# Substitutions in a minibinder against PTS glucose/sucrose transporter subunit IIB

The binder covers a patch of β-strands and adjoining loops on the PTS glucose/sucrose transporter subunit IIB from Streptomycetaceae, where hydrophobic side chains lie among polar and charged ones. All structures and binding outcomes described here are computational estimates, and none has been measured.

Target sequence: MASKAEKIVAGLGGLDNIEEVEGCITRLRTEVVDPSLVDEAALKAAGAHGVVKMGTAIQVVIGTDADPIAAEIEDLM

Starting binder sequence: SKAEIKRIAKELKALAKRAIKAGLGSKALQKKVFNKVDELYDELMDEIENSENPEDEIIYLTLDIKAVREMHAKGVSAEYLIREIYKFLN

A model of the two together, with the target as the first chain:
């Protein structure tokens, strides 16, 4: 019964691993503490088309619901 | 081709930057930006159609560009979209 936003948070390594999140068109642009905790398979299972890792900057390509999902995650933080 | 996609994306980034520096009020610059968006879309779709295994970055960029085109057609602010274009090309 986890929401899409909750599943994405889990795939990003949990709320404690997320420093920042922002929506940009189809992408969730995030800054994480420990990128090794990011579970790409879990993010794809949550509906992501893919994940782009650039150090601690993690982009989740989620689709046009990126902005409302980012808002939901910010509400959990 | 991938080379053409990179060239067109670089040109789009430069046009978006110019439009932002000009204060986003120039209809001529806005038109140039969205004409370049259409050019990039065409090249992205061509690459996907002609490639057996398109790179993930090509697929992801296509999703953004397609969404921008749809939002623009639905009347989403050109000023907003140009800023977002510049953001995701960085």
């Amino acid at each position: 019964m986890a929401s899409k936003a909750e599943k994405i948070v889990a795939g990003l390594g949990g709320l404690d691993n997320i420093e920042e999140v922002e929506g940009c068109i189809t992408r969730l642009r995030t800054e994480v503490v420990d990128p090794s905790l990011v579970d790409e398979a879990a993010l794809k299972a949550a509906g992501a088309h893919g994940v782009v890792k650039m150090g601690t900057a993690i982009q989740v390509v989620i689709g046009t619901d990126a902005d409302p999902i980012a808002a939901e995650i910010e509400d959990l933080m | 081709s991938k080379a053409e996609i990179k060239r067109i994306a670089k040109e789009l980034k430069a046009l978006a930057k110019r439009a932002i520096k000009a204060g986003l009020g120039s209809k001529a610059l806005q038109k140039k930006v969205f004409n370049k968006v259409d050019e990039l879309y065409d090249e992205l779709m061509d690459e996907i159609e002609n490639s057996e295994n398109p790179e993930d970055e090509i697929i992801y960029l296509t999703l953004d560009i397609k969404a921008v085109r749809e939002m623009h057609a639905k009347g989403v602010s050109a000023e907003y979209l140009i800023r977002e274009i510049y953001k995701f090309l960085n």

On the target, the strands contribute Glu22, Cys24, Arg27, Arg29, His49, Gly50, Val52 and Val61, while Ile25 and Thr26 lie in a loop. The 90-residue binder meets this surface with its third and fourth helices. Each variant is built on and compared with the reference, meaning the best design so far, initially the starting sequence.

## Leu63 to Val

Replacing binder Leu63 with Val lowers predicted affinity. Leucine, on helix 3, rests against target His49, whereas the variant has no reliable bound model. The shorter, β-branched valine may fall short of the histidine or suit the helix less well.

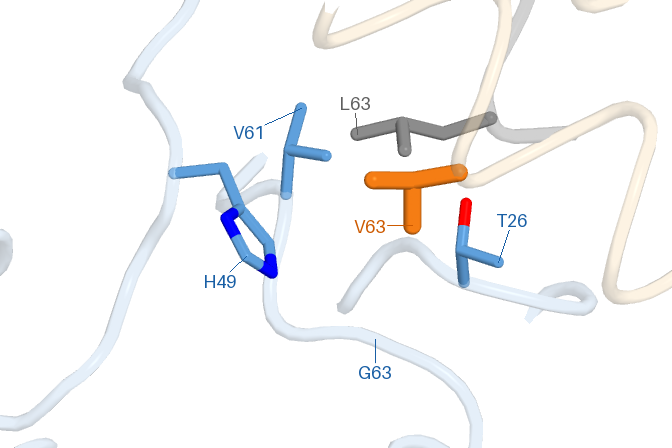
Leu63 to Val, with the old side chain in gray, the new one in orange, and target Thr26, His49, Val61 and Gly63 in blue. Only one of the repeated predictions is pictured each time, with dashes for its possible hydrogen bonds; some don't hold up in repeat predictions, and the text doesn't count them.

## Glu84 to Ile

With Ile in place of binder Glu84, predicted affinity falls. The glutamate, on helix 4, lies against target Ile25. The variant cannot be placed confidently, which suggests that added hydrophobicity alone does not help here.

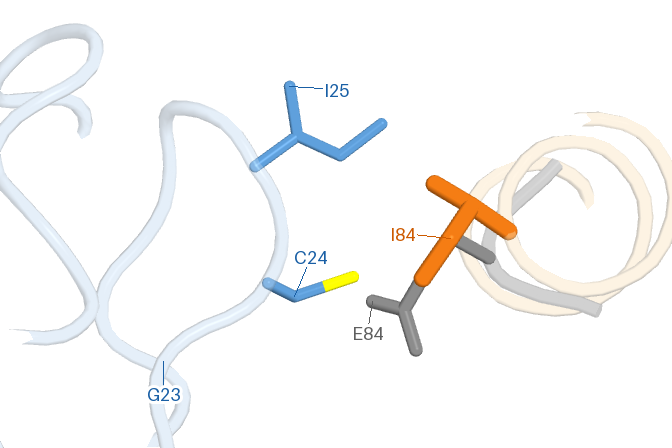
Glu84 to Ile, shown with target Gly23, Cys24 and Ile25.

## Glu84 to Gln

Changing binder Glu84 to Gln raises predicted affinity, and this variant becomes the reference. Glutamine keeps the contact with target Ile25, and binder Asp64 gains packing against target Thr26. A neutral side chain of similar shape is probably easier to accommodate beside isoleucine than a charged one.

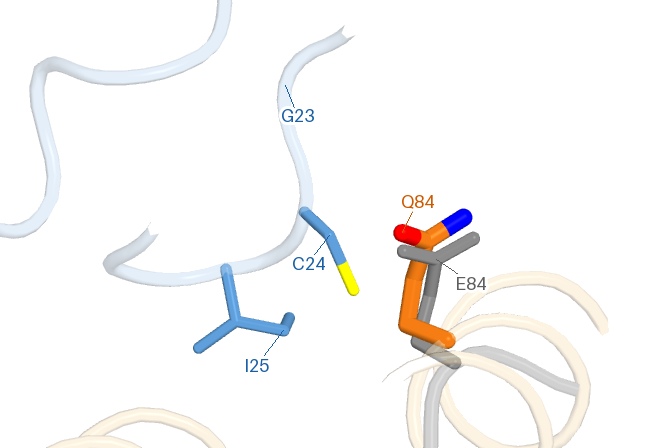
Glu84 to Gln, shown with target Gly23, Cys24 and Ile25.

## Gln84 to Tyr

When binder Gln84 becomes Tyr, predicted affinity falls sharply. Glutamine sits against target Ile25, but no dependable complex emerges with tyrosine. The rigid ring may be too bulky for this position.

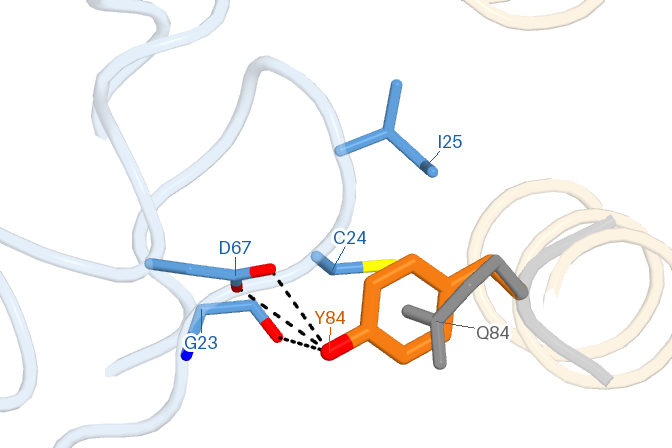
Gln84 to Tyr, shown with target Gly23, Cys24, Ile25 and Asp67.

## Asp64 to Gly and Phe88 to Asn

Together, Asp64 to Gly and Phe88 to Asn greatly reduce predicted affinity. Binder Asp64, on helix 3, touches target Ile25, hydrogen-bonds to the backbone and side chain of Thr26, and forms a salt bridge with Arg27. Binder Phe88, on helix 4, covers target Cys24 and Ile25. The variant gives up both a carboxylate and an aromatic ring, and its placement is uncertain, so the two effects cannot be separated.

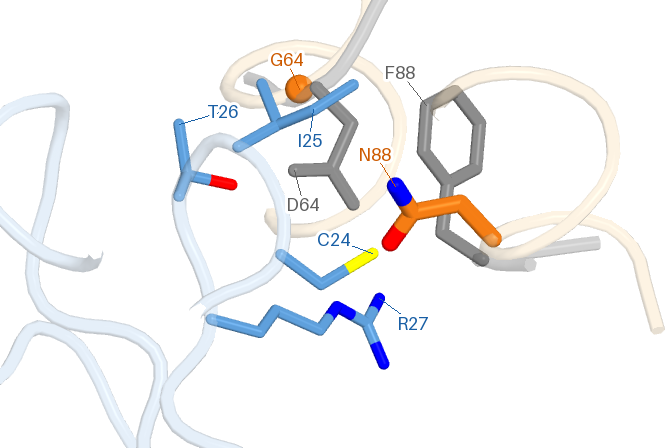
Asp64 to Gly and Phe88 to Asn, shown with target Cys24, Ile25, Thr26 and Arg27.

## Leu81 to Ala

Shortening binder Leu81 to Ala causes a large fall in predicted affinity. This helix 4 leucine only grazes target Ile25, too little to explain why the variant lacks a reliable bound model. It may instead support the packing of the binder's own helices.

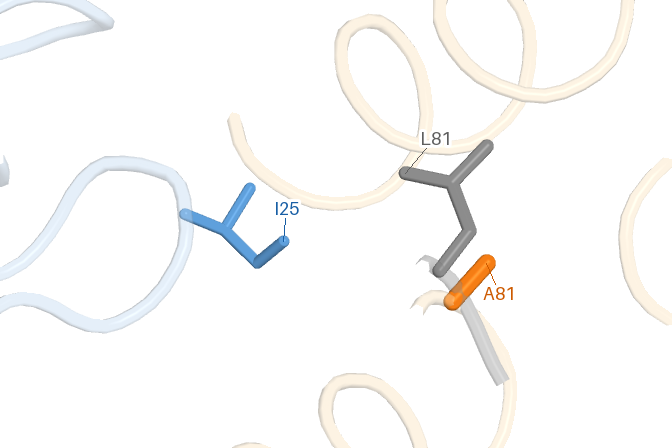
Leu81 to Ala, shown with target Ile25.

## Tyr60 to Ala

With binder Tyr60 reduced to Ala, predicted affinity falls steeply. The tyrosine, on helix 3, lies across target Gly50, Val52 and Val61, and without it the binding geometry is uncertain. Glycine probably leaves room beside the valines that a ring can fill and a methyl group cannot.

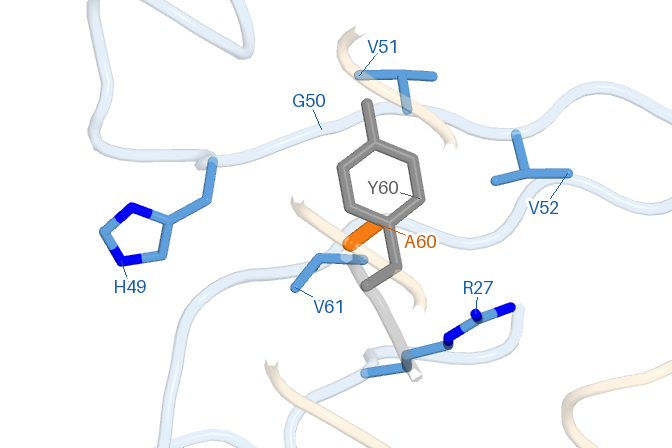
Tyr60 to Ala, shown with target residues including Gly50, Val52 and Val61.

## Val68 to Tyr

Substituting Tyr for binder Val68 lowers predicted affinity substantially. Valine, on helix 3, meets target Ile25, while the tyrosine variant yields no trustworthy arrangement. The space here probably suits only a compact side chain.

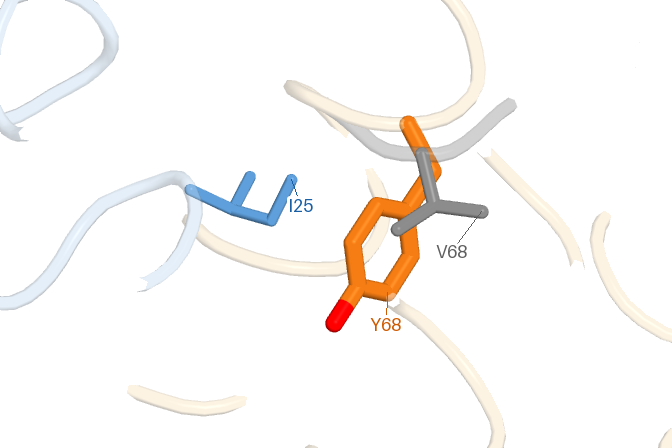
Val68 to Tyr, shown with target Ile25.

## Tyr80 to His and Phe88 to Met

With Tyr80 to His and Phe88 to Met, both on binder helix 4, predicted affinity rises, and the pair is carried forward. Tyr80 hydrogen-bonds to target Asp67, whereas His80 makes no persistent target contact. Met88 retains the phenylalanine's contact with target Ile25 but not with Cys24, and binder Asp64 loses its packing against target Thr26. These losses do not explain the improvement, and neither substitution can be credited alone.

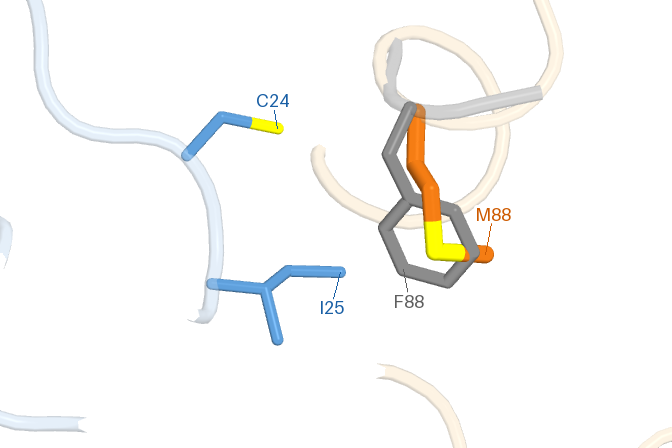
Phe88 to Met, shown with target Cys24 and Ile25.

## Lys87 to Phe

Exchanging binder Lys87 for Phe lowers predicted affinity. Both side chains reach from helix 4 to target Glu22, Cys24 and Arg29, but only lysine forms a salt bridge with Glu22. Because the packing partners are unchanged, the lost charge pair is the likely cause.

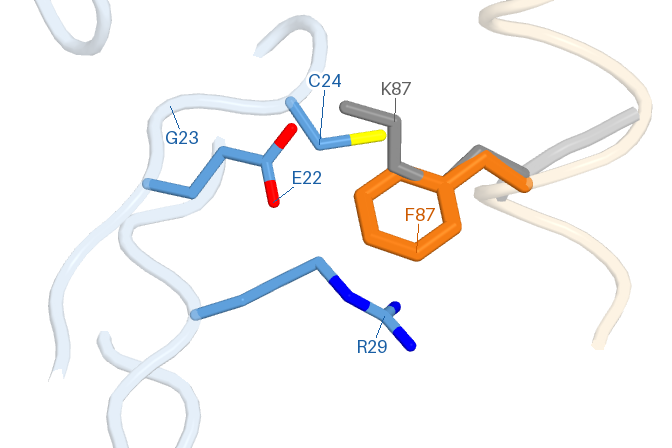
Lys87 to Phe, shown with target Glu22, Gly23, Cys24 and Arg29.

## Met71 to Trp

When binder Met71 becomes Trp, predicted affinity rises, making this variant the reference. Methionine, on helix 3, only brushes target Ile25, whereas tryptophan lies against both Ile25 and Thr64. The broad indole ring appears to bridge the two target loops and bury more surface.

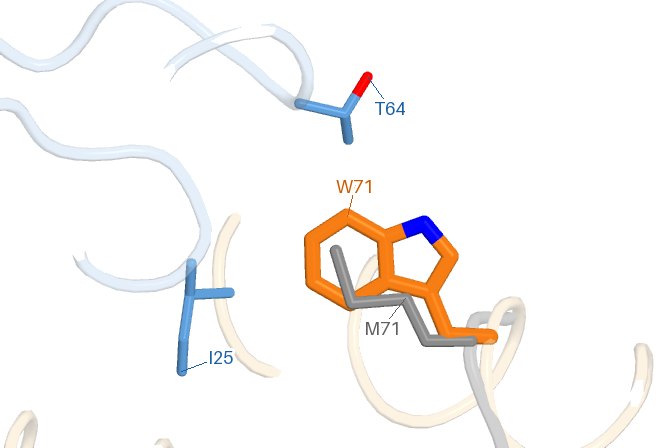
Met71 to Trp, shown with target Ile25 and Thr64.

## Trp71 to Thr

Replacing binder Trp71 with Thr sharply lowers predicted affinity. The contacts with target Ile25 and Thr64 disappear, and no lasting ones replace them. Threonine is presumably too short to span the gap.

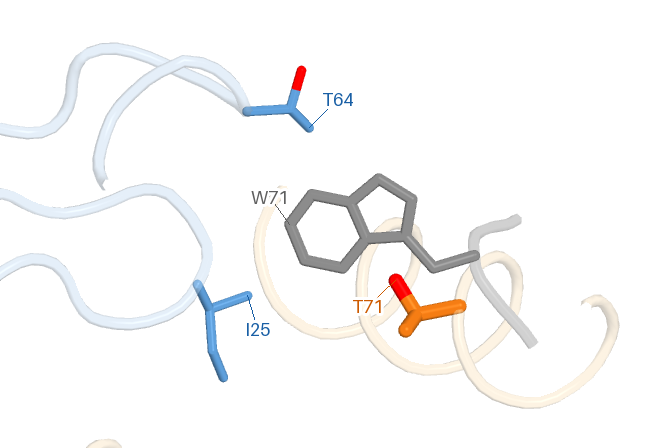
Trp71 to Thr, shown with target Ile25 and Thr64.

## Asp64 to Gln

Changing binder Asp64 to Gln produces a large fall in predicted affinity. Glutamine contacts target Ile25, Thr26 and Arg27 and hydrogen-bonds to Arg27 and the Cys24 backbone. Binder Lys87 also gains a backbone hydrogen bond with target Arg29. However, the aspartate's hydrogen bonds to Thr26 and its salt bridge with Arg27 are gone. The new contacts apparently cannot replace a short carboxylate matched to the loop in both geometry and charge.

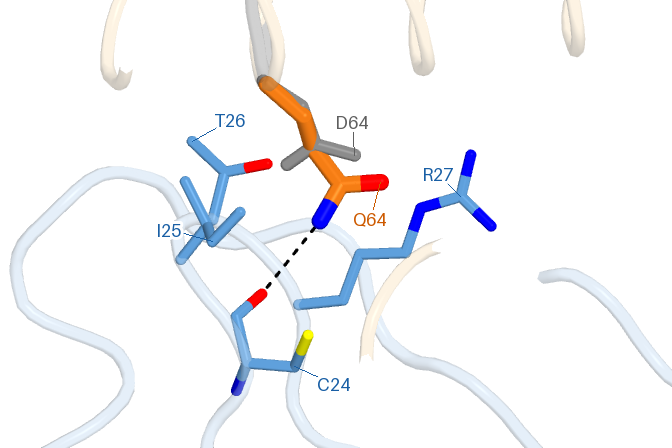
Asp64 to Gln, shown with target Cys24, Ile25, Thr26 and Arg27.

## Tyr60 to Lys

With Lys replacing binder Tyr60, predicted affinity falls far below that of the reference. The ring that covers target Gly50, Val52 and Val61 is removed, and the complex cannot be modelled with confidence. A flexible, charged side chain is probably a poor match for this nonpolar patch.

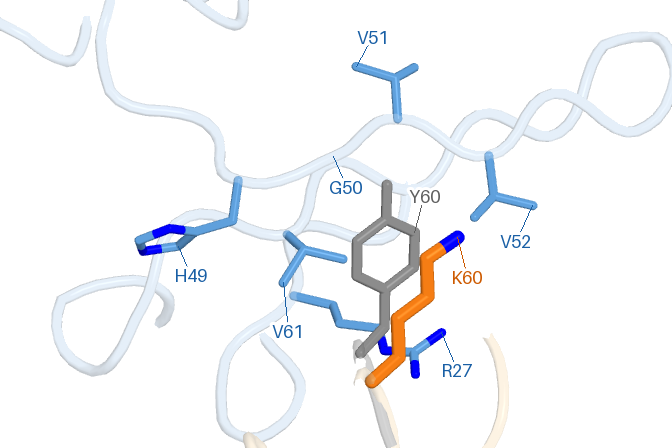
Tyr60 to Lys, shown with target residues including Arg27, Gly50, Val52 and Val61.

## Leu61 to Gln and Trp71 to Ser

Combining Leu61 to Gln with Trp71 to Ser, both on binder helix 3, lowers predicted affinity. Position 61 makes only marginal contact with target Arg27 before and after. Serine loses the tryptophan's packing against target Ile25 and Thr64, and binder Gln84 loses a hydrogen bond that it makes to the Ile25 backbone in the reference. The missing ring plausibly contributes, though the contacts do not explain why the fall is smaller than with Trp71 to Thr.

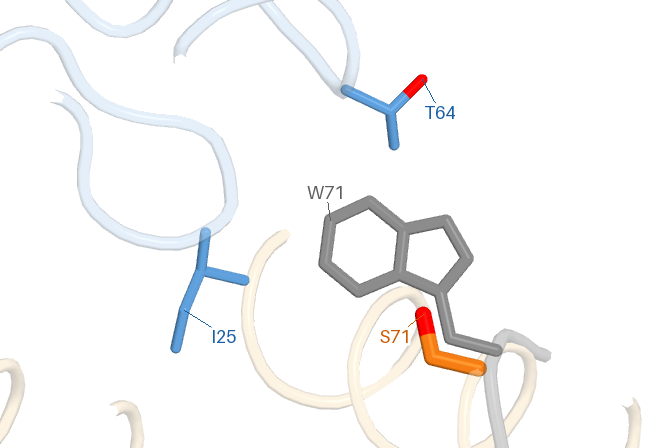
Trp71 to Ser, shown with target Ile25 and Thr64.

## Tyr60 to Met and Ile85 to Trp

In the variant carrying Tyr60 to Met and Ile85 to Trp, predicted affinity falls steeply. Binder Met60 still meets target Gly50, Val52 and Val61, and Trp85, on helix 4, presses against target Ile25, which Ile85 scarcely reaches. Binder Asp64 adds packing with target Thr26, as does binder Met88 with target Cys24 and Arg27, but binder Gln84 loses its hydrogen bond to the Ile25 backbone. Added contacts thus need not improve a prediction. Methionine may cover the patch less well, or tryptophan may displace its neighbor, and this variant cannot distinguish the two.

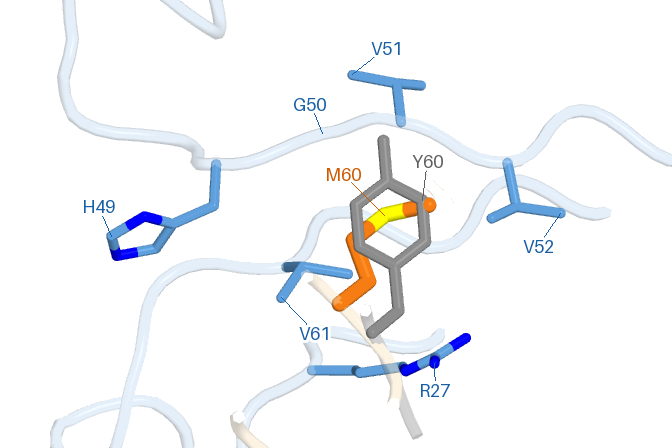
Tyr60 to Met, shown with target residues including Gly50, Val52 and Val61.

## Lys32 to Glu and Trp71 to Lys

Pairing Lys32 to Glu with Trp71 to Lys greatly lowers predicted affinity. Binder position 32, on helix 2, has no stable target contact with either side chain. Binder Lys71 merely skims target Ile25 and Asp67, in place of the tryptophan's packing against Ile25 and Thr64. That loss fits the other results at position 71, although the charge reversal at position 32 may also contribute.

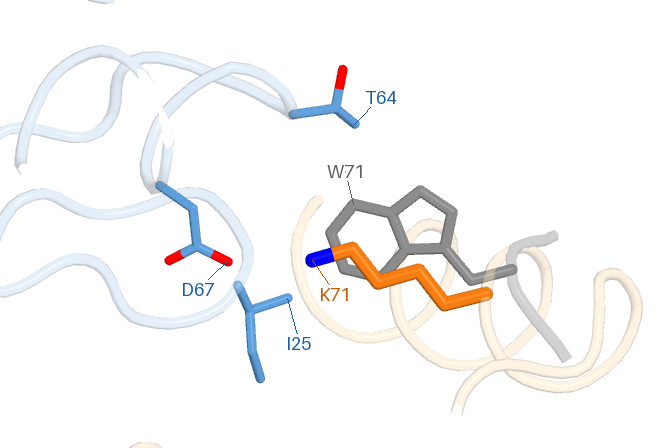
Trp71 to Lys, shown with target Ile25, Thr64 and Asp67.

## The design with Gln84, His80, Met88 and Trp71

The best design overall carries Glu84 to Gln, Tyr80 to His, Phe88 to Met and Met71 to Trp. Its predicted affinity is far above that of the starting binder, and its interface is modelled with confidence.

Final binder sequence: SKAEIKRIAKELKALAKRAIKAGLGSKALQKKVFNKVDELYDELMDEIENSENPEDEIIYLTLDIKAVREWHAKGVSAEHLIRQIYKMLN

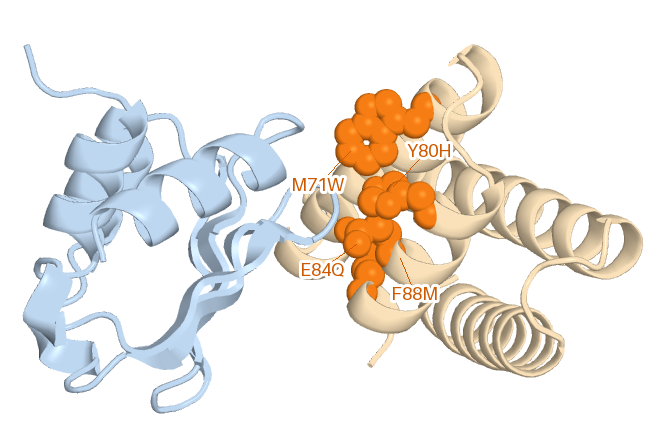
The final complex, with the target in pale blue, the binder in pale orange, and side chains that differ from the start as orange spheres.

## What the predictions favor against this target

The predictions favor a binder that surrounds target Ile25 with side chains sized to their positions: compact Val68, broad Trp71, nonpolar Met88, and neutral Gln84, which also hydrogen-bonds to the Ile25 backbone. On the strands, they favor aromatic Tyr60 over target Gly50, Val52 and Val61, and binder Leu63 against target His49. Charge is favored where it has a partner, with binder Asp64 engaging target Thr26 and Arg27, and binder Lys87 engaging target Glu22 and the Gly23 backbone.

In the binder, the predictions disfavor small or positively charged residues at positions 60 and 71, tyrosine at 68 or 84, β-branched replacements at 63 or 84, and loss of the charge at 64 or 87. They also favor keeping Leu81, despite its slight contact with the target.